# Side-chain changes in a nanobody against a Bacillales DNA-binding protein

Target, a DNA-binding protein from Bacillales: MIPSLEEQLKVVVLTATKEAIEDGRKQLAAREWMSLKEGAVYANVSYNSFIKFRERGLKVFEIDGIKRVSKKEIDIFLEKNSY

Starting nanobody, numbered sequentially along its chain: QVQLQESGGGLVQAGGSLRLSCATSTHLSDDSEVAWFRQAPGKEREFVAVLNWRFNEADYANSVKNRFTISRDNAKNTVYLQMNSLKPEDTAVYYCAAGDASKWSFKGGPFDNWGQGTQVTVSS

Computed backbone of the complex, before any changes:
């Protein structure tokens, strides 16, 4: 069973200082437009968990017919769902 | 600047398969994305599939999902589009395009290098 969205968001907040993939997140933090996989890495969650953010209101855009997420919208979503 | 050349197009009956190749003139960096687009006569060019180099992440247009697979062979500097269960509506000129993933913008994708295209014709 996959943890609840709240539990996953808490893990993201608690591990934001972890260095394991920190360099990848820093590079992605300089980008405004990301793929869904890049967005999941930026938010420090699994791809499947990130996809479920769409059901909870994370905006996903299409640019040239290709799905993109914006850094701004990810940040807004995570702030709204943080403690 | 990378040069791209498509090959592998042709005539195939509905239900058949083709594999398209996109040869790149140089090795692509982890910041690269390569996509396939297609354009049928009288229609706008449309997205088919994209491969992100850094994460080896593929995505597809809904119309081709589960039938087409994008992949790469780094040793051969080649990107592939495996097209299965082809339908007459897949008939189009197929283009590969490359760009730097950091250059996505609100106005468009980063694809500033395009091949010349290869014709795929699917007969009923």
């Amino acid at each position: 069973m996959i943890p609840s969205l709240e539990e996953q968001l808490k893990v993201v907040v608690l591990t934001a200082t972890k260095e394991a993939i920190e360099d990848g997140r820093k590079q992605l933090a300089a980008r405004e437009w990301m793929s869904l996989k890049e967005g999941a890495v930026y938010a420090n969650v699994s791809y499947n968990s990130f996809i479920k953010f769409r059901e909870r209101g994370l905006k996903v855009f299409e640019i040239d017919g290709i799905k993109r997420v914006s850094k701004k919208e990810i940040d807004i979503f995570l702030e709204k769902n943080s403690y | 600047q990378v040069q791209l050349q498509e090959s592998g197009g042709g005539l195939v009956q509905a239900g058949g398969s083709l594999r398209l190749s996109c040869a790149t003139s140089t090795h692509l960096s982890d910041d690269s994305e390569v996509a396939w687009f297609r354009q049928a006569p009288g229609k706008e060019r449309e997205f088919v599939a994209v491969l992100n180099w850094r994460f080896n992440e593929a995505d597809y247009a809904n119309s081709v999902k589960n039938r087409f697979t994008i992949s790469r062979d780094n040793a051969k500097n080649t990107v592939y589009l495996q097209m299965n269960s082809l339908k007459p509506e897949d008939t189009a000129v197929y283009y590969c395009a490359a760009g730097d993933a950091s250059k996505w913008s609100f106005k468009g994708g980063p694809f500033d290098n395009w091949g010349q295209g290869t014709q795929v014709t699917v007969s009923s």

All structures and outcomes were computed, and none was measured experimentally.

## F111->Y

F111, in the binder's CDR3, packed against target I66. With tyrosine there, the mutant ranked far lower than the starting design and was discarded. No reliable binding pose emerged, possibly because the added hydroxyl was costly to bury beside a nonpolar side chain.

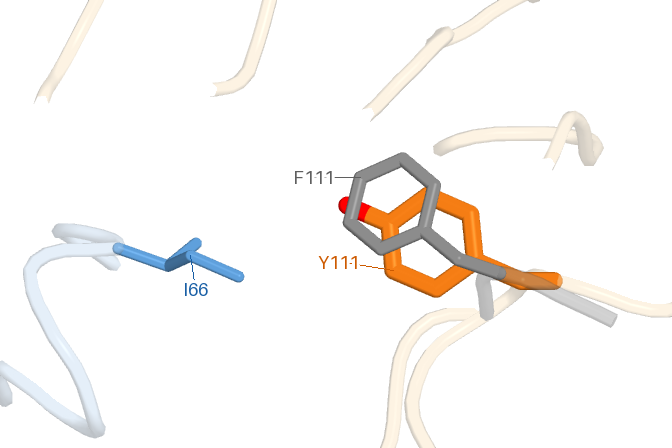
F111->Y near target I66, with the old side chain gray, the new one orange and the target blue. Here and below, any dashes link polar atoms that lie close in one sampled model; the text goes by what most predictions agree on, which may be fewer bonds.

## E33->Q

In CDR1, E33 formed a salt bridge with target R68 while lying near the like-charged target E38. Glutamine was predicted to weaken binding greatly and was not kept. The complex could not be modelled with confidence, suggesting that the attraction to R68 had outweighed any repulsion from E38.

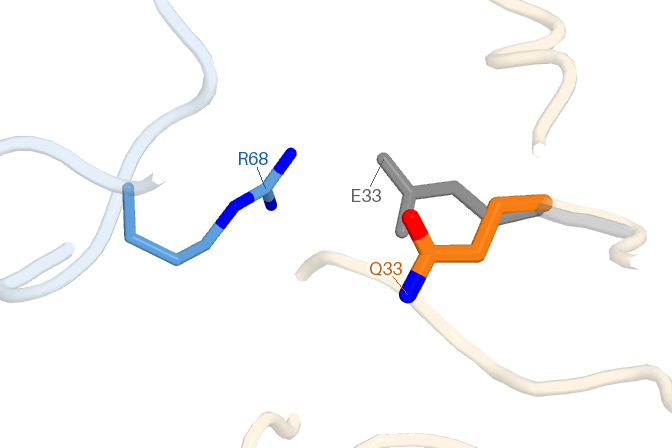
E33->Q laid onto the earlier pose, with target R68.

## G108->Y

G108 of CDR3 only grazed target I63 and D64. The tyrosine mutant was inferior by the score and was dropped. Its placement was uncertain; the loop may have needed glycine's small size or backbone freedom.

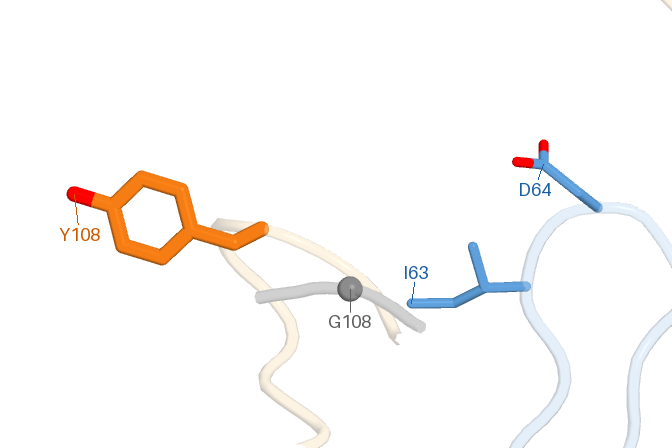
G108->Y near target I63 and D64.

## W104->E

The CDR3 residue W104 packed against target W33, I63, I66 and R68. Predicted affinity was lower with glutamate, so tryptophan stayed. No dependable pose was found, and a small charged group was probably a poor substitute for a broad ring on this largely hydrophobic patch.

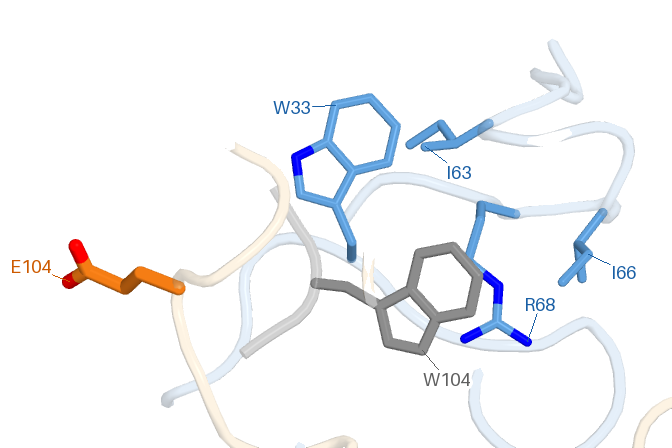
W104->E laid onto the earlier pose, with target W33, I63, I66 and R68.

## G108->S

Serine was next placed at G108, where the binder brushed target I63 and D64. This mutant ranked lower and was set aside. S108 made no consistent target contact. Binder R54 and F106 gained packing on target L28 and I63, respectively, but binder W104 left target I66 and binder G109 lost its backbone hydrogen bond to target D64. Even a small side chain apparently disturbed the loop.

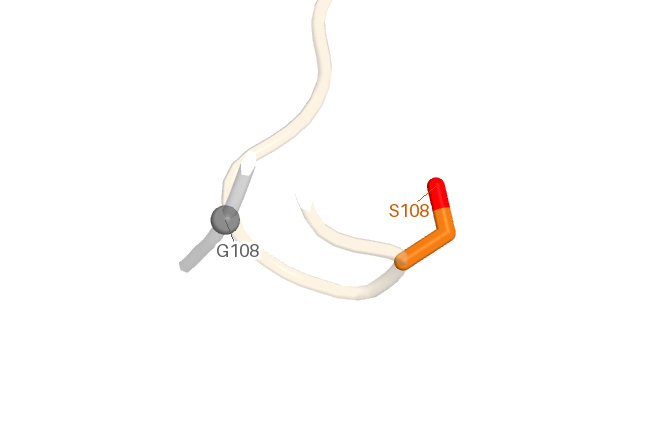
G108->S with the old binder laid onto the new pose and no target residue close enough to draw.

## A101->P

A101 in CDR3 made only glancing contact with target R31 and E38. Proline was predicted to weaken binding and was not adopted. The model gave no trustworthy pose, perhaps because proline restricted the loop's backbone.

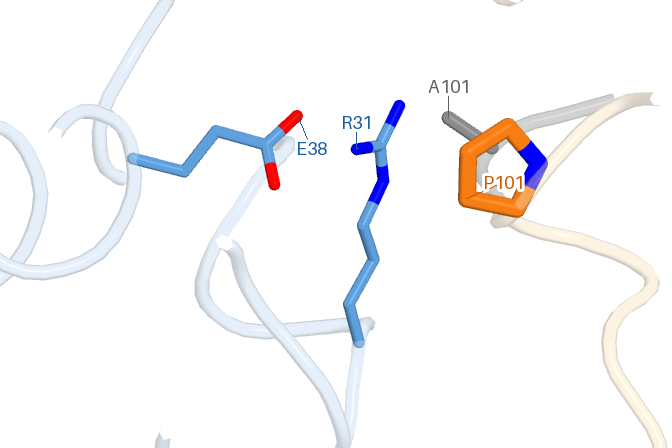
A101->P laid onto the earlier pose, with target R31 and E38.

## G109->Y

The backbone of CDR3 residue G109 hydrogen-bonded to target D64. By the score, the tyrosine mutant was inferior, and glycine was retained. Y109 both hydrogen-bonded to and packed on D64, while binder F55 lost contact with target L28 and binder E33 no longer lay near target E38. These contacts did not clearly explain the decline, though losing glycine may have strained the loop.

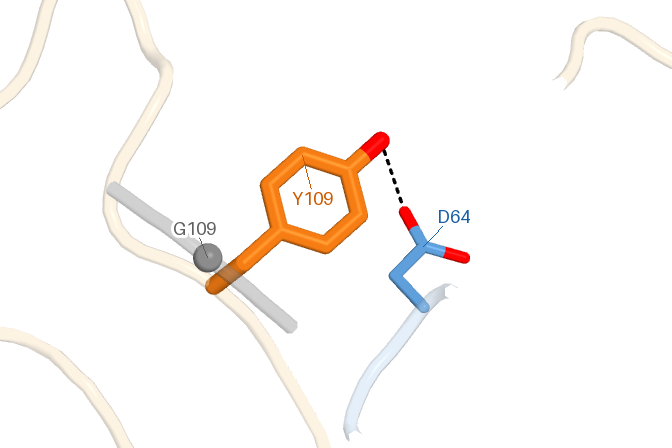
G109->Y beside target D64.

## E57->R

In CDR2, E57 hydrogen-bonded to target S35 and to the backbone of target K37, on which it also packed. Arginine gave a much lower predicted affinity and was rejected. No credible pose remained. The change probably removed needed hydrogen-bond acceptors while bringing positive charge next to a lysine.

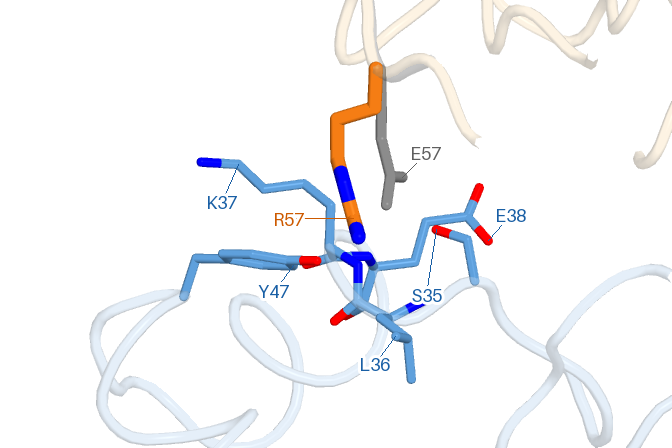
E57->R laid onto the earlier pose, with target S35, L36, K37, E38 and Y47.

## G108->W

Tryptophan then replaced binder G108, which had scarcely reached target I63 and D64. The mutant ranked far lower and went no further. Its pose was unresolved. Together with serine and tyrosine, it suggested that this position disfavored side chains, especially the bulkiest.

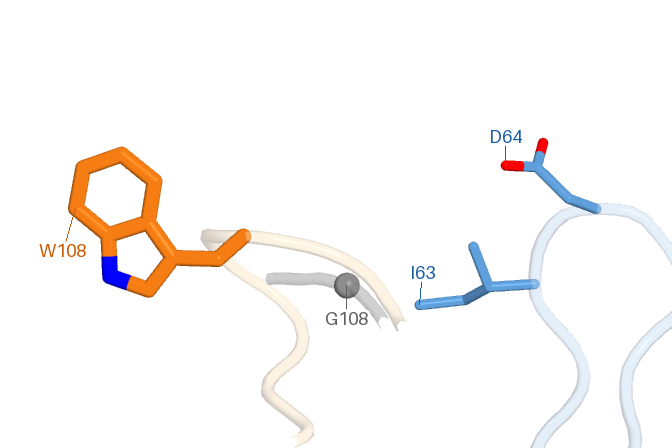
G108->W near target I63 and D64.

## S102->T

S102 of CDR3 lightly touched target R31. The threonine mutant ranked about level with the starting design, which remained the running best. T102 packed on R31, but binder D31 lost its salt bridge to that arginine, so gain and loss may have cancelled.

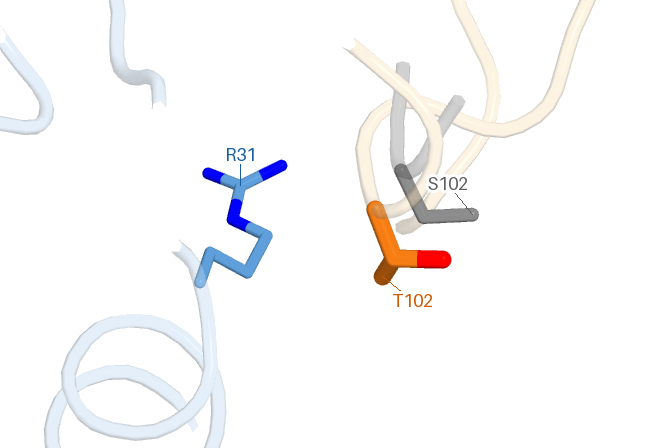
S102->T beside target R31.

## F55->Y

F55 in CDR2 lay against the target's helical residues L28, E38 and V41. Tyrosine was predicted to strengthen binding, and this mutant became the running best. Y55 packed on target K37, E38 and V41, leaving L28, while binder S102 gained packing on target R31. No hydrogen bond appeared for the hydroxyl, so the benefit may have come from a reseating of the ring.

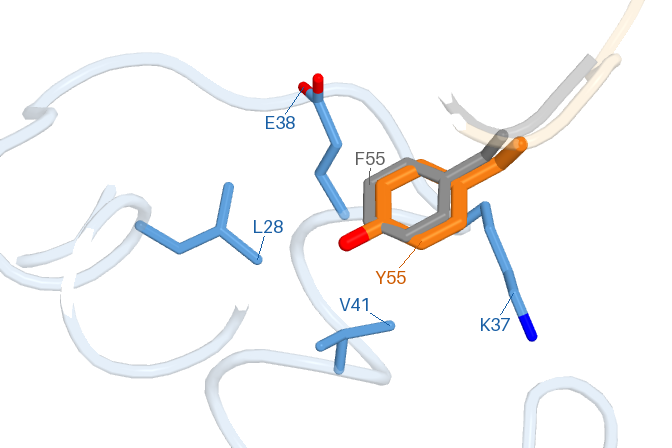
F55->Y among target L28, K37, E38 and V41.

## G109->D

In the running best, now carrying Y55, aspartate replaced G109, whose backbone hydrogen-bonded to target D64. Predicted affinity was far lower, and the change was abandoned. The binder could not be placed reliably. Repulsion from D64 plausibly compounded the cost of giving up glycine.

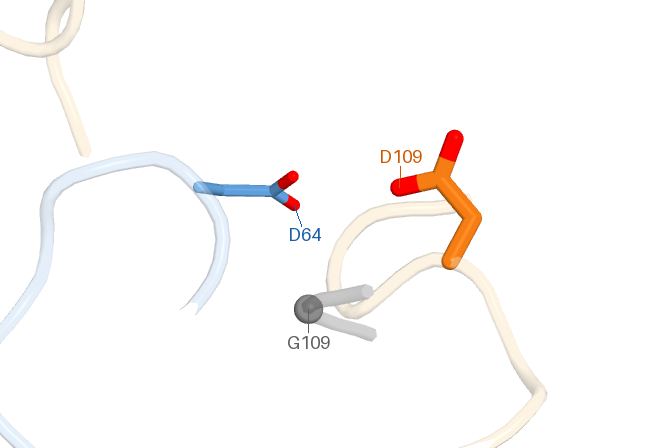
G109->D laid onto the earlier pose, with target D64.

## R54->I

The CDR2 residue R54 hydrogen-bonded to target Q27 in the running best. The isoleucine mutant was markedly inferior by the score, so arginine stayed. No convincing pose was obtained; a shorter, nonpolar side chain could not supply that bond, which may explain the drop.

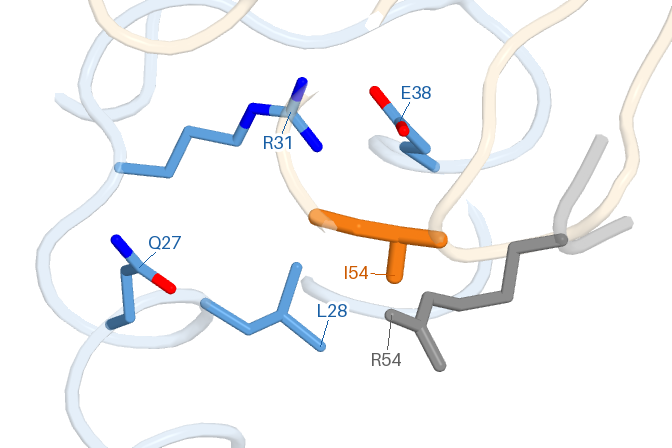
R54->I near target Q27, L28, R31 and E38.

## D59->N

D59 of CDR2 formed a salt bridge with target K67. Asparagine was predicted to weaken binding sharply and was discarded. The pose became uncertain. Because the two side chains are similar in shape, the lost charge was the likely cause.

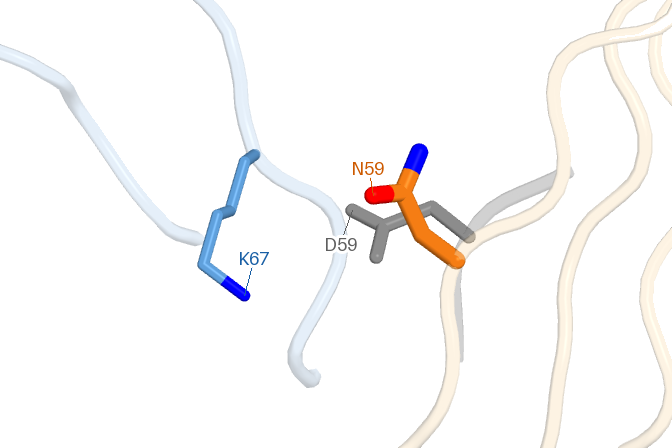
D59->N near target K67.

## D31->G

The binder's D31, in CDR1, made a salt bridge with the target's R31. With glycine, the mutant ranked far below the running best and was dropped. It had no well-defined pose, possibly because the change both removed the charge pair and loosened the loop.

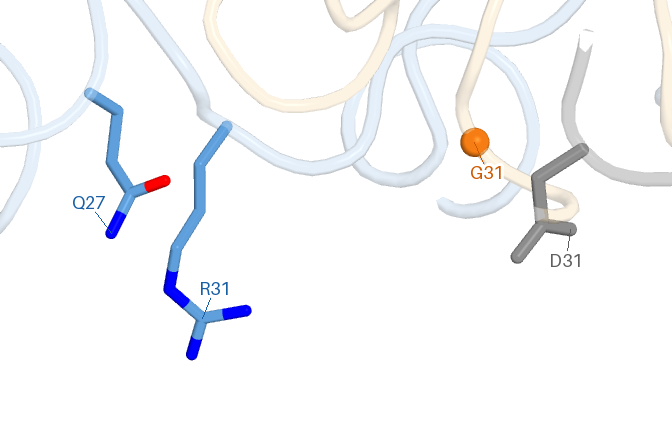
Binder D31->G near target Q27 and R31.

## R54->V

Valine was also tried in place of binder R54, the hydrogen-bond partner of target Q27. Predicted affinity was much lower, and the running best stood. As with isoleucine, no reliable complex emerged, consistent with a need for arginine's reach and polar tip.

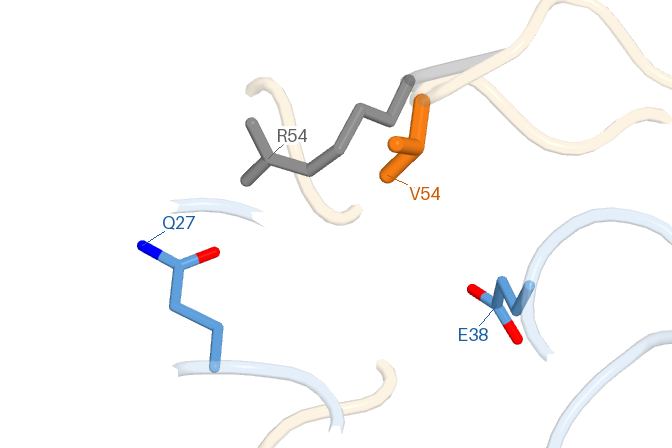
R54->V laid onto the earlier pose, with target Q27 and E38.

## N52->F

N52 in CDR2 hydrogen-bonded to target E38. The phenylalanine mutant ranked far higher and became the running best, retaining Y55. F52 packed on target S35, binder framework residue F37 gained packing on target D64, and binder R54 packed on target Q27 and L28. Binder E33 no longer sat close to target E38, while the contacts from binder W104 to target I66 and from binder G109 to target D64 were lost. Broader packing and less repulsion probably outweighed the lost contacts.

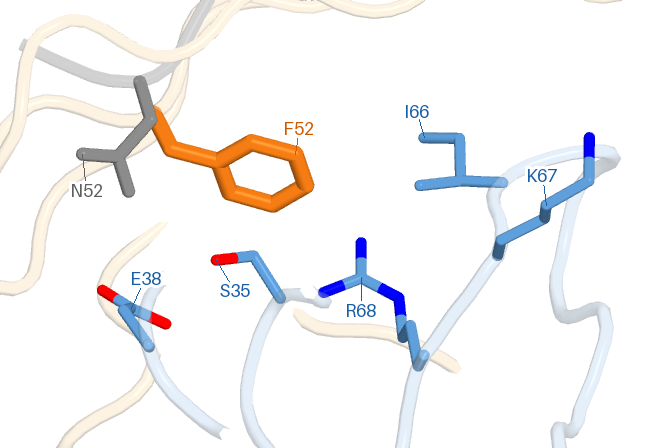
N52->F with target S35, E38, I66, K67 and R68.

## Y55->F

With F52 in place, binder Y55, which packed on target K37, E38 and V41, was returned to phenylalanine. Predicted affinity was essentially unchanged, and tyrosine was kept. F55 touched the same residues, suggesting that in this background the ring mattered and the hydroxyl added little.

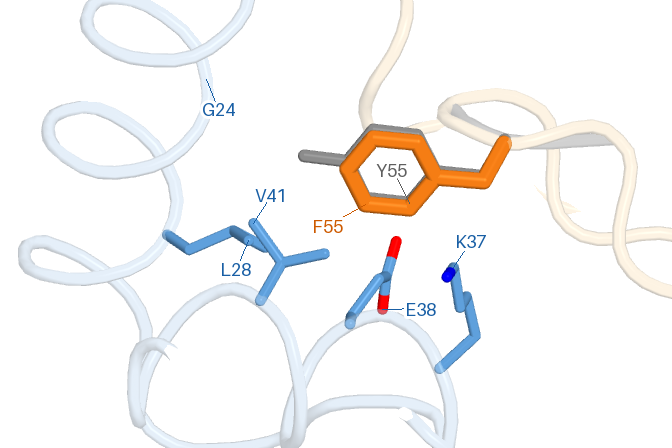
Y55->F among target G24, L28, K37, E38 and V41.

## The resulting design and the target's preferences

The best design overall carried F55->Y and N52->F. It ranked far higher than the starting design, and its interface was predicted with confidence.

Final nanobody: QVQLQESGGGLVQAGGSLRLSCATSTHLSDDSEVAWFRQAPGKEREFVAVLFWRYNEADYANSVKNRFTISRDNAKNTVYLQMNSLKPEDTAVYYCAAGDASKWSFKGGPFDNWGQGTQVTVSS

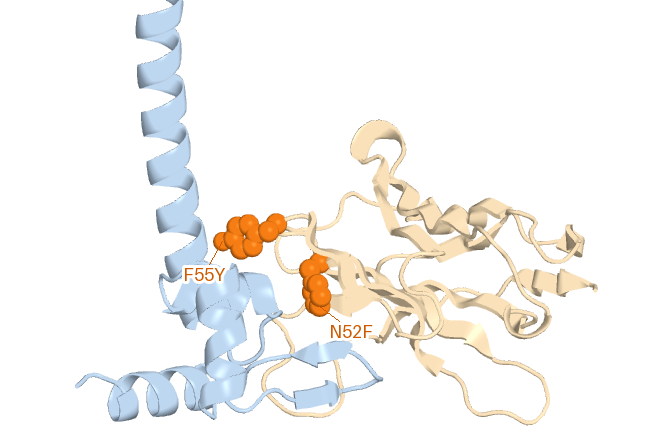
The final complex, with the target pale blue, the binder pale orange and the changed side chains as orange spheres.

The predictions favored aromatic packing in CDR2: phenylalanine at binder position 52 against target S35 and, alongside it, either tyrosine or phenylalanine at 55 against target K37, E38 and V41. In CDR3 they favored W104 over target W33, I63 and R68, and F111 on target I66. Binder F47 and V50 also packed on I66, although neither was varied.

Around these rings, the predictions favored acidic binder residues: D31 paired with target R31, E33 with target R68, and E57 with target S35 and K37. Binder D59 was also preferred to asparagine, though its salt bridge to target K67 was not among the final contacts. Binder position 54 was best served by arginine, reaching target Q27 and L28.

On this computed evidence, a binder should avoid neutralizing or reversing those acidic residues, and avoid short, branched hydrophobic side chains at 54. In CDR3, the predictions disfavored proline at 101, glutamate at 104, an added hydroxyl at 111, and every tested replacement of the glycines at 108 and 109.